Engineer: The target is a Cro/C1-type HTH DNA-binding domain-containing protein from Bacillales: MKYELGRCLLNERLMESGKSAEWLAKDLLIKPERIYDFIENKRVMPLKIAISIADSIGCDVGALYELIPNEYELKGE

The starting antibody Fv, with heavy (HC) and light (LC) chains each numbered sequentially, is: VH: QVQLVQSGAEVKKPGASVKVSCKASGYTFIRLAIHWVRQAPGQGLEWMGYIYPHNGATKYNEKFKGKATMTSDTSASTAYMELSSLRSDDTAVYYCARGGRKSYYFKYWGQGTTVTVSS VL: DIVMTQSPSTLSASVGDRVTITCKASQSIFKLLAWYQQKPGKAPKLLISDASKLHSGVPSRFSGSGSGTEFTLTISSLQPDDFATYFCQQYLNTPLTFGQGTKLEIK

Folding the sequences together gives this model.
């Protein structure tokens, strides 16, 4: 893998576009709790969902996460 | 074991500048952000910003833009923060802290560097 | 900016007491809240992340709860080592912001 996923940037992208997590859940016809789990980084977005989210809020798919150069060990974090 | 060791205390006059160092060990320096947090005497904690050493990217709290400049030297595993045009209200303890891969709460902190600005 | 407001500002208590400190966010931060303990002249020490996740080496008498805008830190039976200042911190968005602190003092 070239990169690992870091922080989820979904809430930043929502705020920049003037939208809320609840708006996004309604737009995608999914439960808000699913969006909350992504924001909290409890679940990684499946590719299909990430593409739909990026389309709904008008950002690049790659802008939904910080990209960390692959590292063998991230002990402690 | 992760460790952040900061440079020693500084006493400066108004108008001078100061550069605080934060040497990291025990992890891969370039992969994780180094954050800077200040604490004025008897006051709470203020986040100042971070630097990502792998590409030099920074994010500053708007309050400190123009005051603070964050840099790093990857060959020395050291982050720096320079404060310019010092005023008496810049007197504080300045901490470096390591961010996590997935979230910006801080398990590891430097010991703090006291900067005192007095005439 | 997300404002974090702690209460009380100062809390006097005795060894063995159960104490609760409250942190309120100016907008929902989901569960993206950390608690720190700080003793004079020392850096803050992480106690809790994700509102309720106790970090290794932190005594089990510490617990956290809450989500959205209201969060609590509870010490179930206060020990001498617990007299310190406590801070909450949100990490939903930059700028990262801390509560103003709660000083826990011996009664």
């Amino acid at each position: 893998m070239k990169y690992e996923l870091g922080r989820c940037l979904l809430n930043e992208r929502l705020m920049e576009s003037g939208k809320s997590a609840e708006w996004l859940a309604k737009d995608l016809l999914i439960k808000p709790e699913r969006i909350y789990d992504f924001i909290e980084n409890k679940r990684v977005m499946p590719l299909k969902i990430a593409i739909s989210i990026a389309d709904s809020i008008g950002c690049d798919v790659g802008a939904l996460y910080e990209l960390i150069p692959n590292e063998y060990e991230l002990k402690g974090e | 074991q992760v460790q952040l060791v900061q440079s020693g205390a500084e006493v400066k006059k108004p108008g001078a500048s100061v550069k605080v160092s934060c040497k990291a060990s025990g992890y891969t320096f370039i992969r994780l952000a180094i954050h800077w947090v200040r604490q004025a005497p008897g006051q709470g904690l203020e986040w100042m910003g971070y630097i990502y050493p792998h590409n030099g990217a920074t994010k500053y709290n708007e309050k400190f833009k123009g005051k603070a400049t964050m840099t790093s030297d990857t060959s020395a595993s050291t982050a720096y923060m320079e404060l310019s045009s010092l005023r008496s209200d810049d007197t504080a303890v300045y901490y470096c802290a390591r961010g996590g891969r997935k979230s910006y709460y801080f398990k590891y902190w430097g010991q703090g560097t006291t900067v005192t600005v007095s005439s | 900016d997300i404002v974090m407001t702690q209460s009380p500002s100062t809390l006097s208590a005795s060894v063995g007491d159960r104490v609760t400190i409250t942190c309120k966010a100016s907008q929902s931060i989901f569960k993206l809240l950390a608690w720190y303990q700080q003793k004079p002249g020392k850096a803050p020490k992480l106690l809790i992340s994700d509102a309720s996740k106790l970090h290794s080496g932190v005594p089990s008498r510490f617990s956290g709860s809450g989500s959205g805008t209201e969060f609590t830190l509870t010490i179930s039976s206060l020990q001498p080592d617990d007299f310190a200042t406590y801070f909450c911190q949100q990490y939903l968005n930059t700028p990262l912001t801390f509560g103003q602190g709660t000083k826990l003092e011996i009664k």

Analyst: Every structure and binding outcome here is predicted, not measured.

Engineer: HC R98N: good idea or bad idea for binding?

Analyst: Bad idea; predicted binding drops sharply. HC Arg98 has no stable contact with the target, yet with asparagine the antibody cannot be placed reliably. An arginine at the base of CDR-H3 often supports the loop's shape, which may be its role here. The start remains the running best.

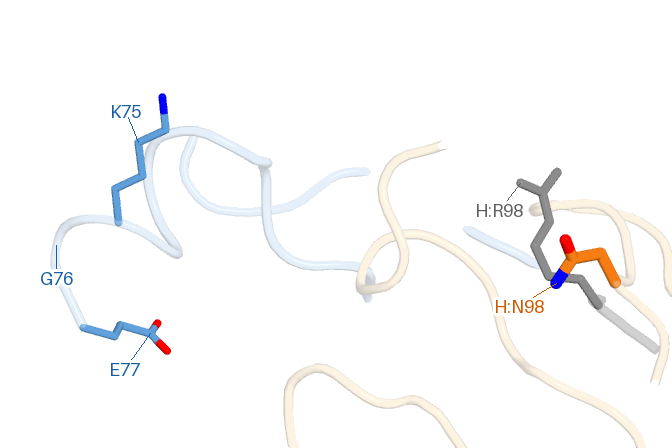
HC R98N, with the old side chain in gray, the new one in orange, and target Lys75, Gly76 and Glu77 in blue. The close-ups each come from a single predicted structure, whose polar contacts are dashed; the text follows the consensus of the predictions, so the two can differ.

Engineer: Hypothetically, would LC F30Y make binding worse or better?

Analyst: Better, as modelled, and it is carried forward. Both rings sit in CDR-L1 against target Tyr36, Ile39 and Glu40. The added hydroxyl may suit this partly polar helix surface, but the unchanged contacts don't explain the gain.

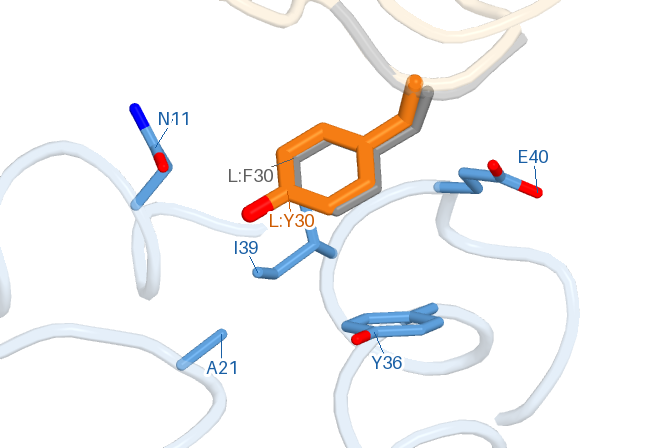
LC F30Y with target Asn11, Tyr36, Ile39 and Glu40.

Engineer: What do HC I30M and LC L92Q together do to affinity?

Analyst: They lower predicted affinity greatly, so neither is kept. HC Ile30 rests against target Leu74, and methionine loses that hydrophobic contact. In CDR-L3, glutamine keeps the packing on target Asn11 and adds a hydrogen bond to it, but the backbone bond to target Arg7 goes. That same Asn11 also switches hydrogen-bond partners from LC Asn93 to LC Tyr30. Either edit could be responsible.

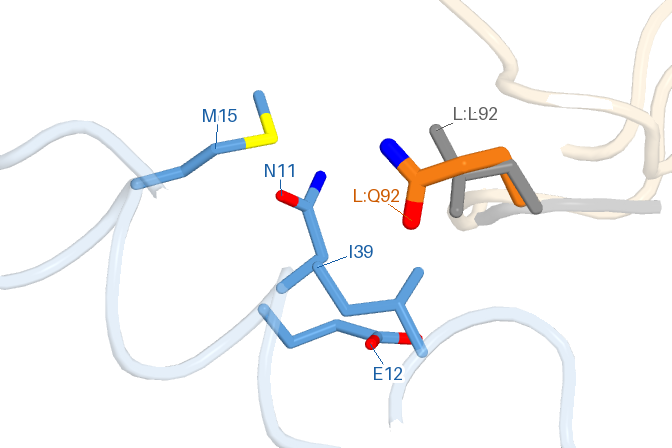
LC L92Q with target Asn11, Glu12, Met15 and Ile39.

Engineer: Does LC Q27V strengthen or weaken the complex?

Analyst: It does neither in the prediction, and the running best stands. This CDR-L1 glutamine only grazes target Met15, and valine makes no lasting contact, so there seems little to lose.

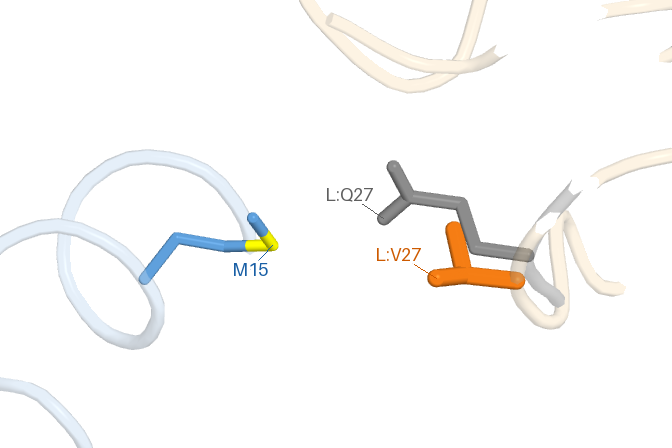
LC Q27V with target Met15.

Engineer: HC R31I with HC R101P: good idea or bad?

Analyst: Neither, really. Predicted binding holds steady, and the pair isn't kept. Both arginines lose salt bridges to target Glu4. In CDR-H1, isoleucine still packs against target Glu71 and Leu74, and trades Ile68 for Pro69. In CDR-H3, proline, which has no backbone NH, gives up hydrogen bonds to target Leu5 and Arg7. A new bond from HC Tyr50 to target Glu66 may partly compensate.

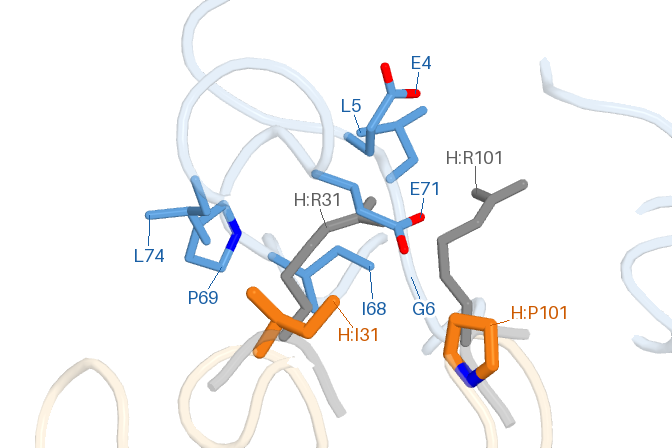
HC R31I and HC R101P with target Glu4, Leu5, Ile68, Pro69, Glu71 and Leu74.

Engineer: Would HC G100Q plus LC L92V make it a worse binder or a better one?

Analyst: Better, by prediction, and both join the running best. HC position 100, in CDR-H3, has no consistent target contact either way. The smaller, still hydrophobic valine keeps leucine's backbone bond to target Arg7 and its packing on Asn11. Nearby, LC Tyr30 now packs against and hydrogen-bonds to target Asn11, and LC Gln27 settles onto target Met15. The light chain may fit more closely, though neither edit can be credited alone.

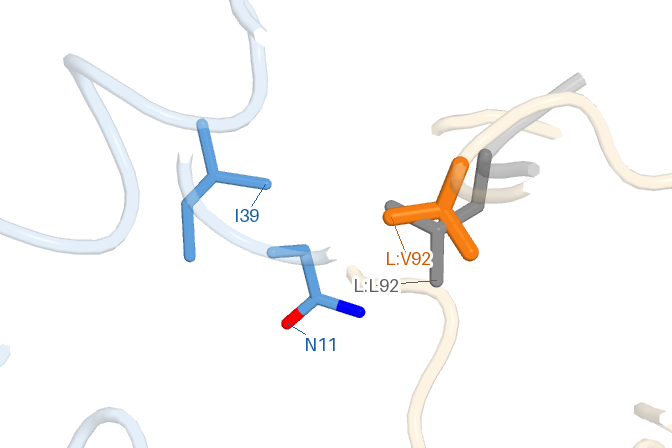
LC L92V with target Asn11 and Ile39.

Engineer: What does HC R101K do to affinity?

Analyst: Nothing meaningful; computed affinity holds steady and arginine stays. Lysine preserves the positive charge and the salt bridge to target Glu4, but loses the bonds to the backbone of target Leu5 and Arg7. It picks up packing on target Ile68 as HC Tyr52 lets go of it, and HC Lys102 meets target Gly6. These exchanges may roughly cancel.

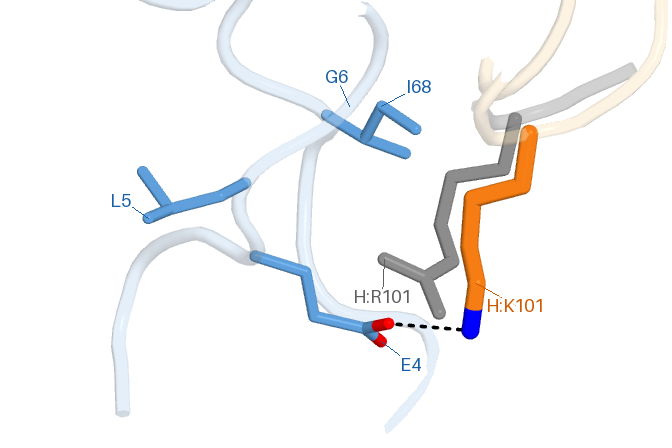
HC R101K with target Glu4, Leu5, Gly6 and Ile68.

Engineer: Do HC Y52N and HC S103A strengthen or weaken the complex?

Analyst: They strengthen the modelled complex, and both are carried forward. HC Tyr52, in CDR-H2, hydrogen-bonds to target Glu66 and lies against it and Ile68, whereas asparagine holds no contact. In CDR-H3, serine has no regular target partner and alanine just brushes target Arg7. The contacts don't account for the gain; less crowding or a more favorable loop shape is possible.

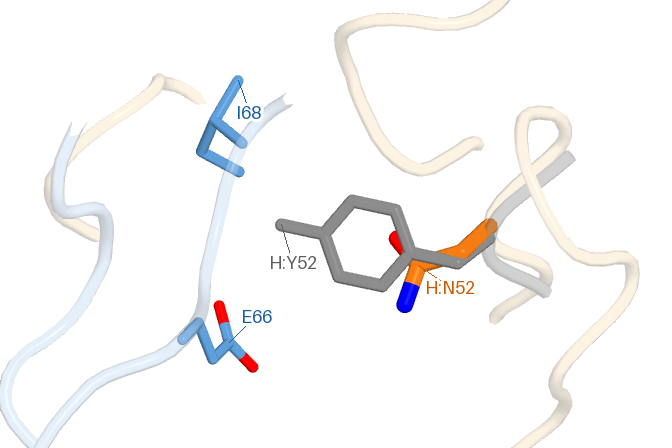
HC Y52N with target Glu66 and Ile68.

Engineer: Is HC T28N with LC L32H a good idea or a bad one?

Analyst: A bad one; predicted binding drops and both are set aside. HC Thr28, in CDR-H1, hydrogen-bonds to and packs against target Glu71, which asparagine hardly reaches. In CDR-L1, histidine keeps leucine's packing on target Ile39 and Glu40 and adds a bond to the Ile39 backbone. However, LC Lys31 loses its backbone bond to target Glu40, LC Tyr30 its packing on target Asn11, and HC Arg101 its packing on target Glu4. One new bond apparently cannot repay those losses.

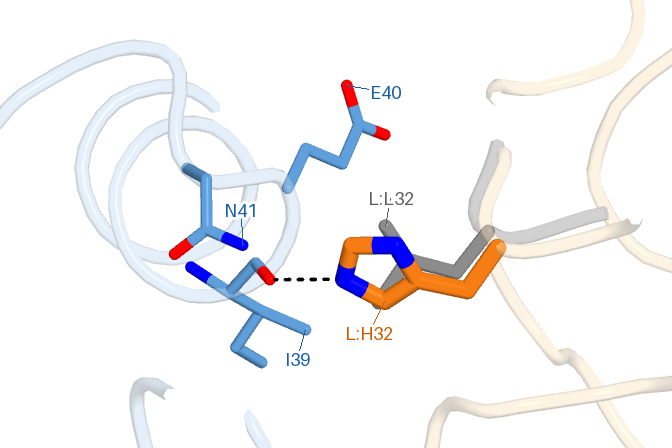
LC L32H with target Ile39, Glu40 and Asn41.

Engineer: Hypothetically, would HC R31H with LC N93Q make binding worse or better?

Analyst: Worse, as computed, so the running best is unchanged. Histidine keeps the bond to the backbone of target Pro69 but loses the Glu4 salt bridge and the packing on Ile68, Glu71 and Leu74. In CDR-L3, glutamine reproduces asparagine's contacts with target Asn11 and Glu12, although LC Tyr30 stops packing on that Asn11. Since the earlier pair containing HC R31I tolerates losing the salt bridge, lost packing seems the likelier cause, but this step doesn't separate the edits.

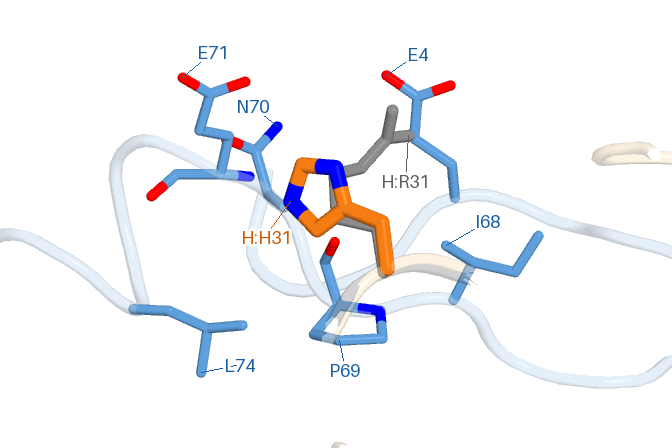
HC R31H with target Glu4, Ile68, Pro69, Glu71 and Leu74.

Engineer: What does LC K31Y do to affinity?

Analyst: It lowers predicted affinity, so lysine stays. Tyrosine still lies against target Glu40, but the backbone hydrogen bond to it disappears, as does a positive charge beside that acid. Packing is also lost between LC Tyr30 and target Asn11, and between HC Arg31 and target Leu74. The bulky ring may shift how CDR-L1 sits.

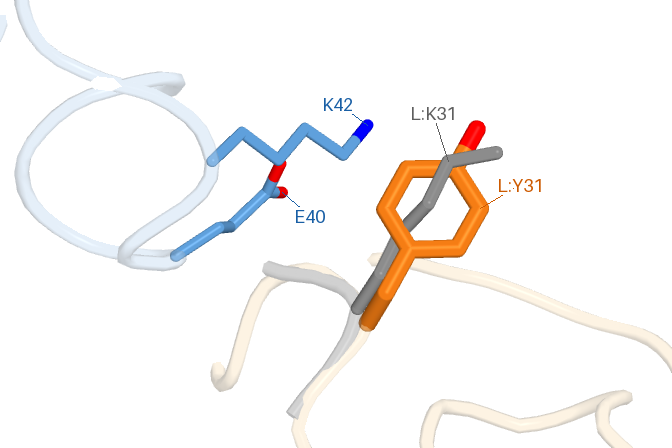
LC K31Y with target Glu40 and Lys42.

Engineer: Does HC R31I with LC L32M strengthen or weaken the complex?

Analyst: Neither, in the prediction, and the pair is not retained. Methionine, hydrophobic like leucine, covers the same target Ile39 and Glu40. Isoleucine gives up arginine's salt bridge and hydrogen bond and only skims target Ile68, Pro69 and Leu74. Meanwhile HC Arg101 exchanges its bonds to target Leu5 and Arg7 for packing on Ile68 and a salt bridge with Glu71, which may cushion the loss.

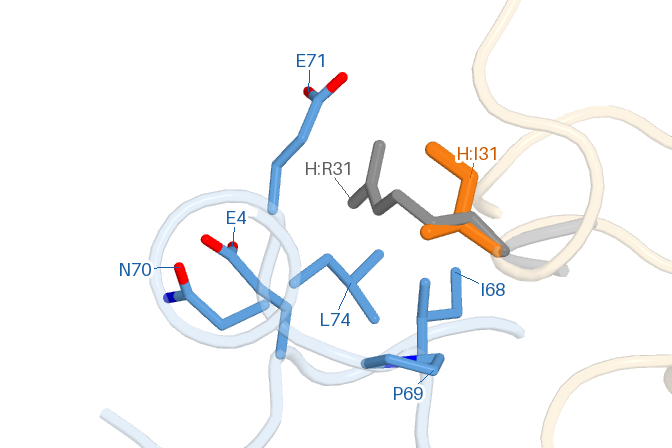
HC R31I with target Glu4, Ile68, Pro69, Glu71 and Leu74.

Engineer: HC K102T: good idea or bad idea?

Analyst: Bad idea; predicted binding falls steeply, and lysine is kept. This CDR-H3 lysine packs against target Asn41 and bonds to it through its own backbone. Threonine also packs there, bonds through its side chain instead, and touches target Arg7. Those contacts don't explain so large a drop. Perhaps the charge matters, or a branched side chain strains the loop.

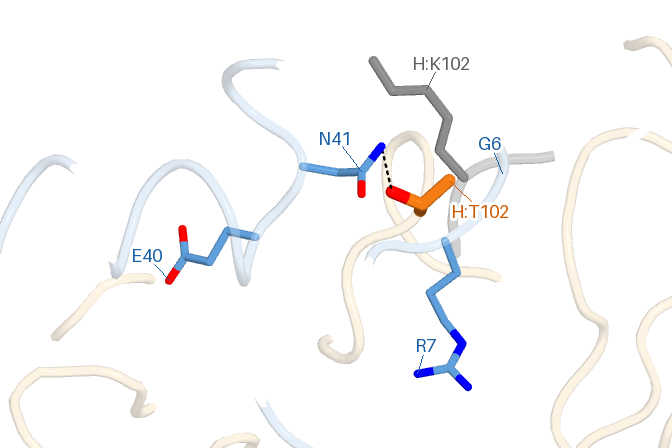
HC K102T with target Gly6, Arg7, Glu40 and Asn41.

Engineer: Would LC Y91W make binding worse or better?

Analyst: Worse, as modelled, so tyrosine stays. Either CDR-L3 ring makes only glancing contact with target Arg7. HC Arg101 and HC Lys102 actually gain packing, on target Ile68 and Gly6 respectively, so the cause is unclear. The larger ring may fit poorly among the antibody's own loops.

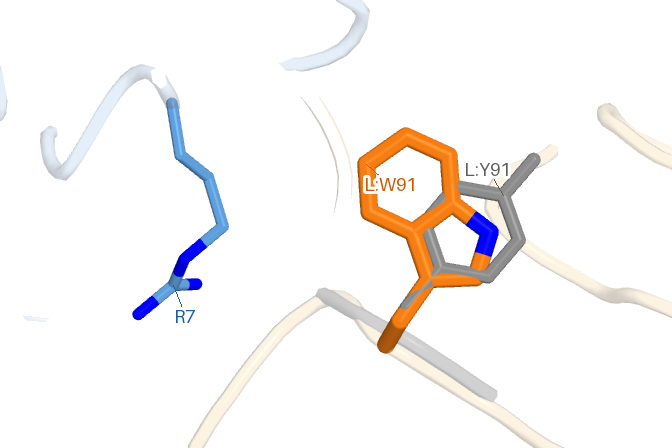
LC Y91W with target Arg7.

Engineer: What do HC R31D and LC V92Y do to affinity?

Analyst: They lower expected affinity drastically, and neither is kept. No dependable bound arrangement emerges, so the new contacts are unknown. Aspartate would put a negative charge where arginine meets target Glu4 and Glu71, while tyrosine could crowd the spot where valine meets target Asn11. Either could do the damage.

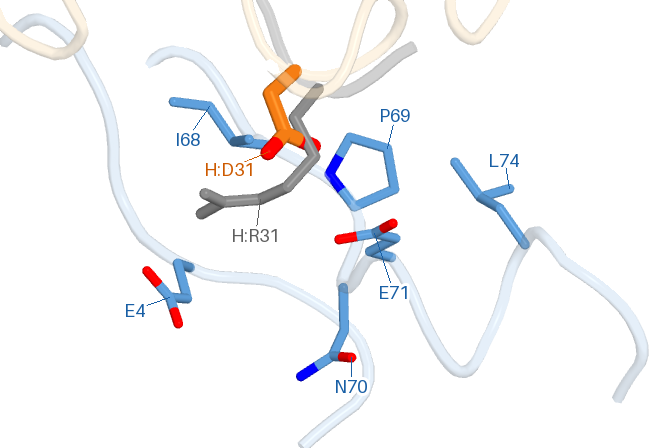
HC R31D with target Glu4, Ile68, Pro69, Glu71 and Leu74.

Engineer: Does HC R101P alone strengthen or weaken the complex?

Analyst: Neither; predicted binding is about the same, and arginine remains. Proline loses the salt bridge to target Glu4 and the bonds to Leu5 and Arg7, and only brushes Gly6, Arg7 and Ile68. Since lysine is tolerated too, arginine's contacts seem to matter less than they appear to, though proline's rigidity might offset some loss.

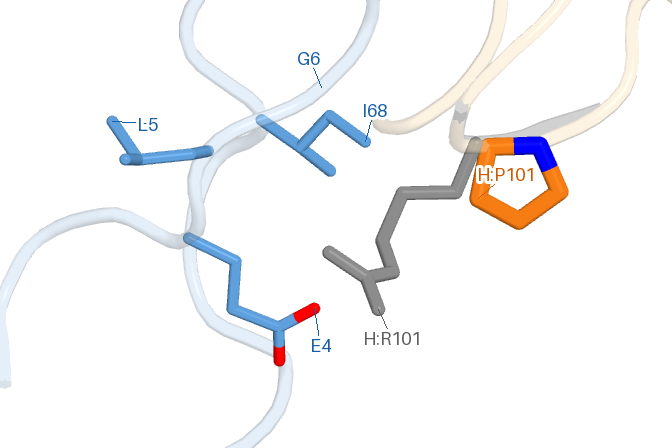
HC R101P with target Glu4, Leu5, Gly6 and Ile68.

Engineer: Which design is best overall?

Analyst: The one carrying HC Y52N, G100Q and S103A with LC F30Y and L92V. It is predicted to bind far better than the start, with a confidently modelled interface: VH: QVQLVQSGAEVKKPGASVKVSCKASGYTFIRLAIHWVRQAPGQGLEWMGYINPHNGATKYNEKFKGKATMTSDTSASTAYMELSSLRSDDTAVYYCARGQRKAYYFKYWGQGTTVTVSS VL: DIVMTQSPSTLSASVGDRVTITCKASQSIYKLLAWYQQKPGKAPKLLISDASKLHSGVPSRFSGSGSGTEFTLTISSLQPDDFATYFCQQYVNTPLTFGQGTKLEIK

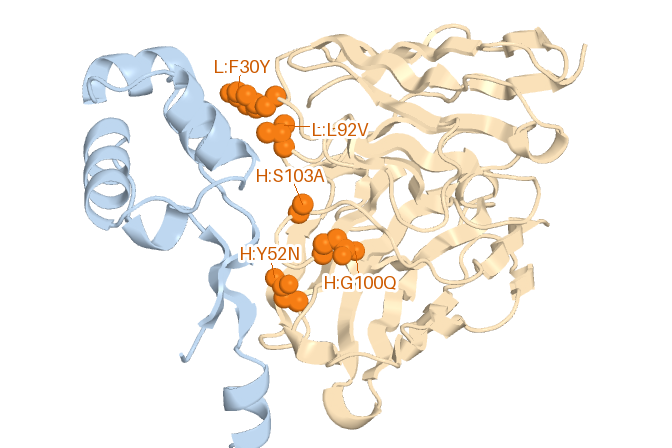
The final complex, with the target in pale blue, the binder in pale orange, and side chains that differ from the start as orange spheres.

Engineer: What does this target want from a binder?

Analyst: On the light chain, the predictions favor tyrosine at LC 30, spanning target Asn11, Tyr36, Ile39 and Glu40; it is the only gain traced to a single edit. Beside it, they favor LC Lys31 on target Glu40 and a hydrophobic leucine or methionine at LC 32. A compact LC Val92 and the polar LC Asn93 and Thr94 cover target Asn11 and Glu12.

On the heavy chain, the favored design puts HC Thr28 on target Glu71, HC Ile30 on target Leu74, HC Lys102 on target Asn41, and HC Tyr104 on target Arg7 and Glu66. HC Arg31 and Arg101 both pair with target Glu4, yet HC 101 accepts lysine or proline, and HC 31 accepts isoleucine in both pairings tried.

The predictions disfavor HC R98N and K102T strongly, and also larger rings at LC 31 and 91. Histidine or aspartate at HC 31, and glutamine or tyrosine at LC 92, are suspect, though seen only in pairs. Residues that scarcely touch the target, such as HC Arg98 and LC Tyr91, can matter more to predicted binding than one rich in contacts.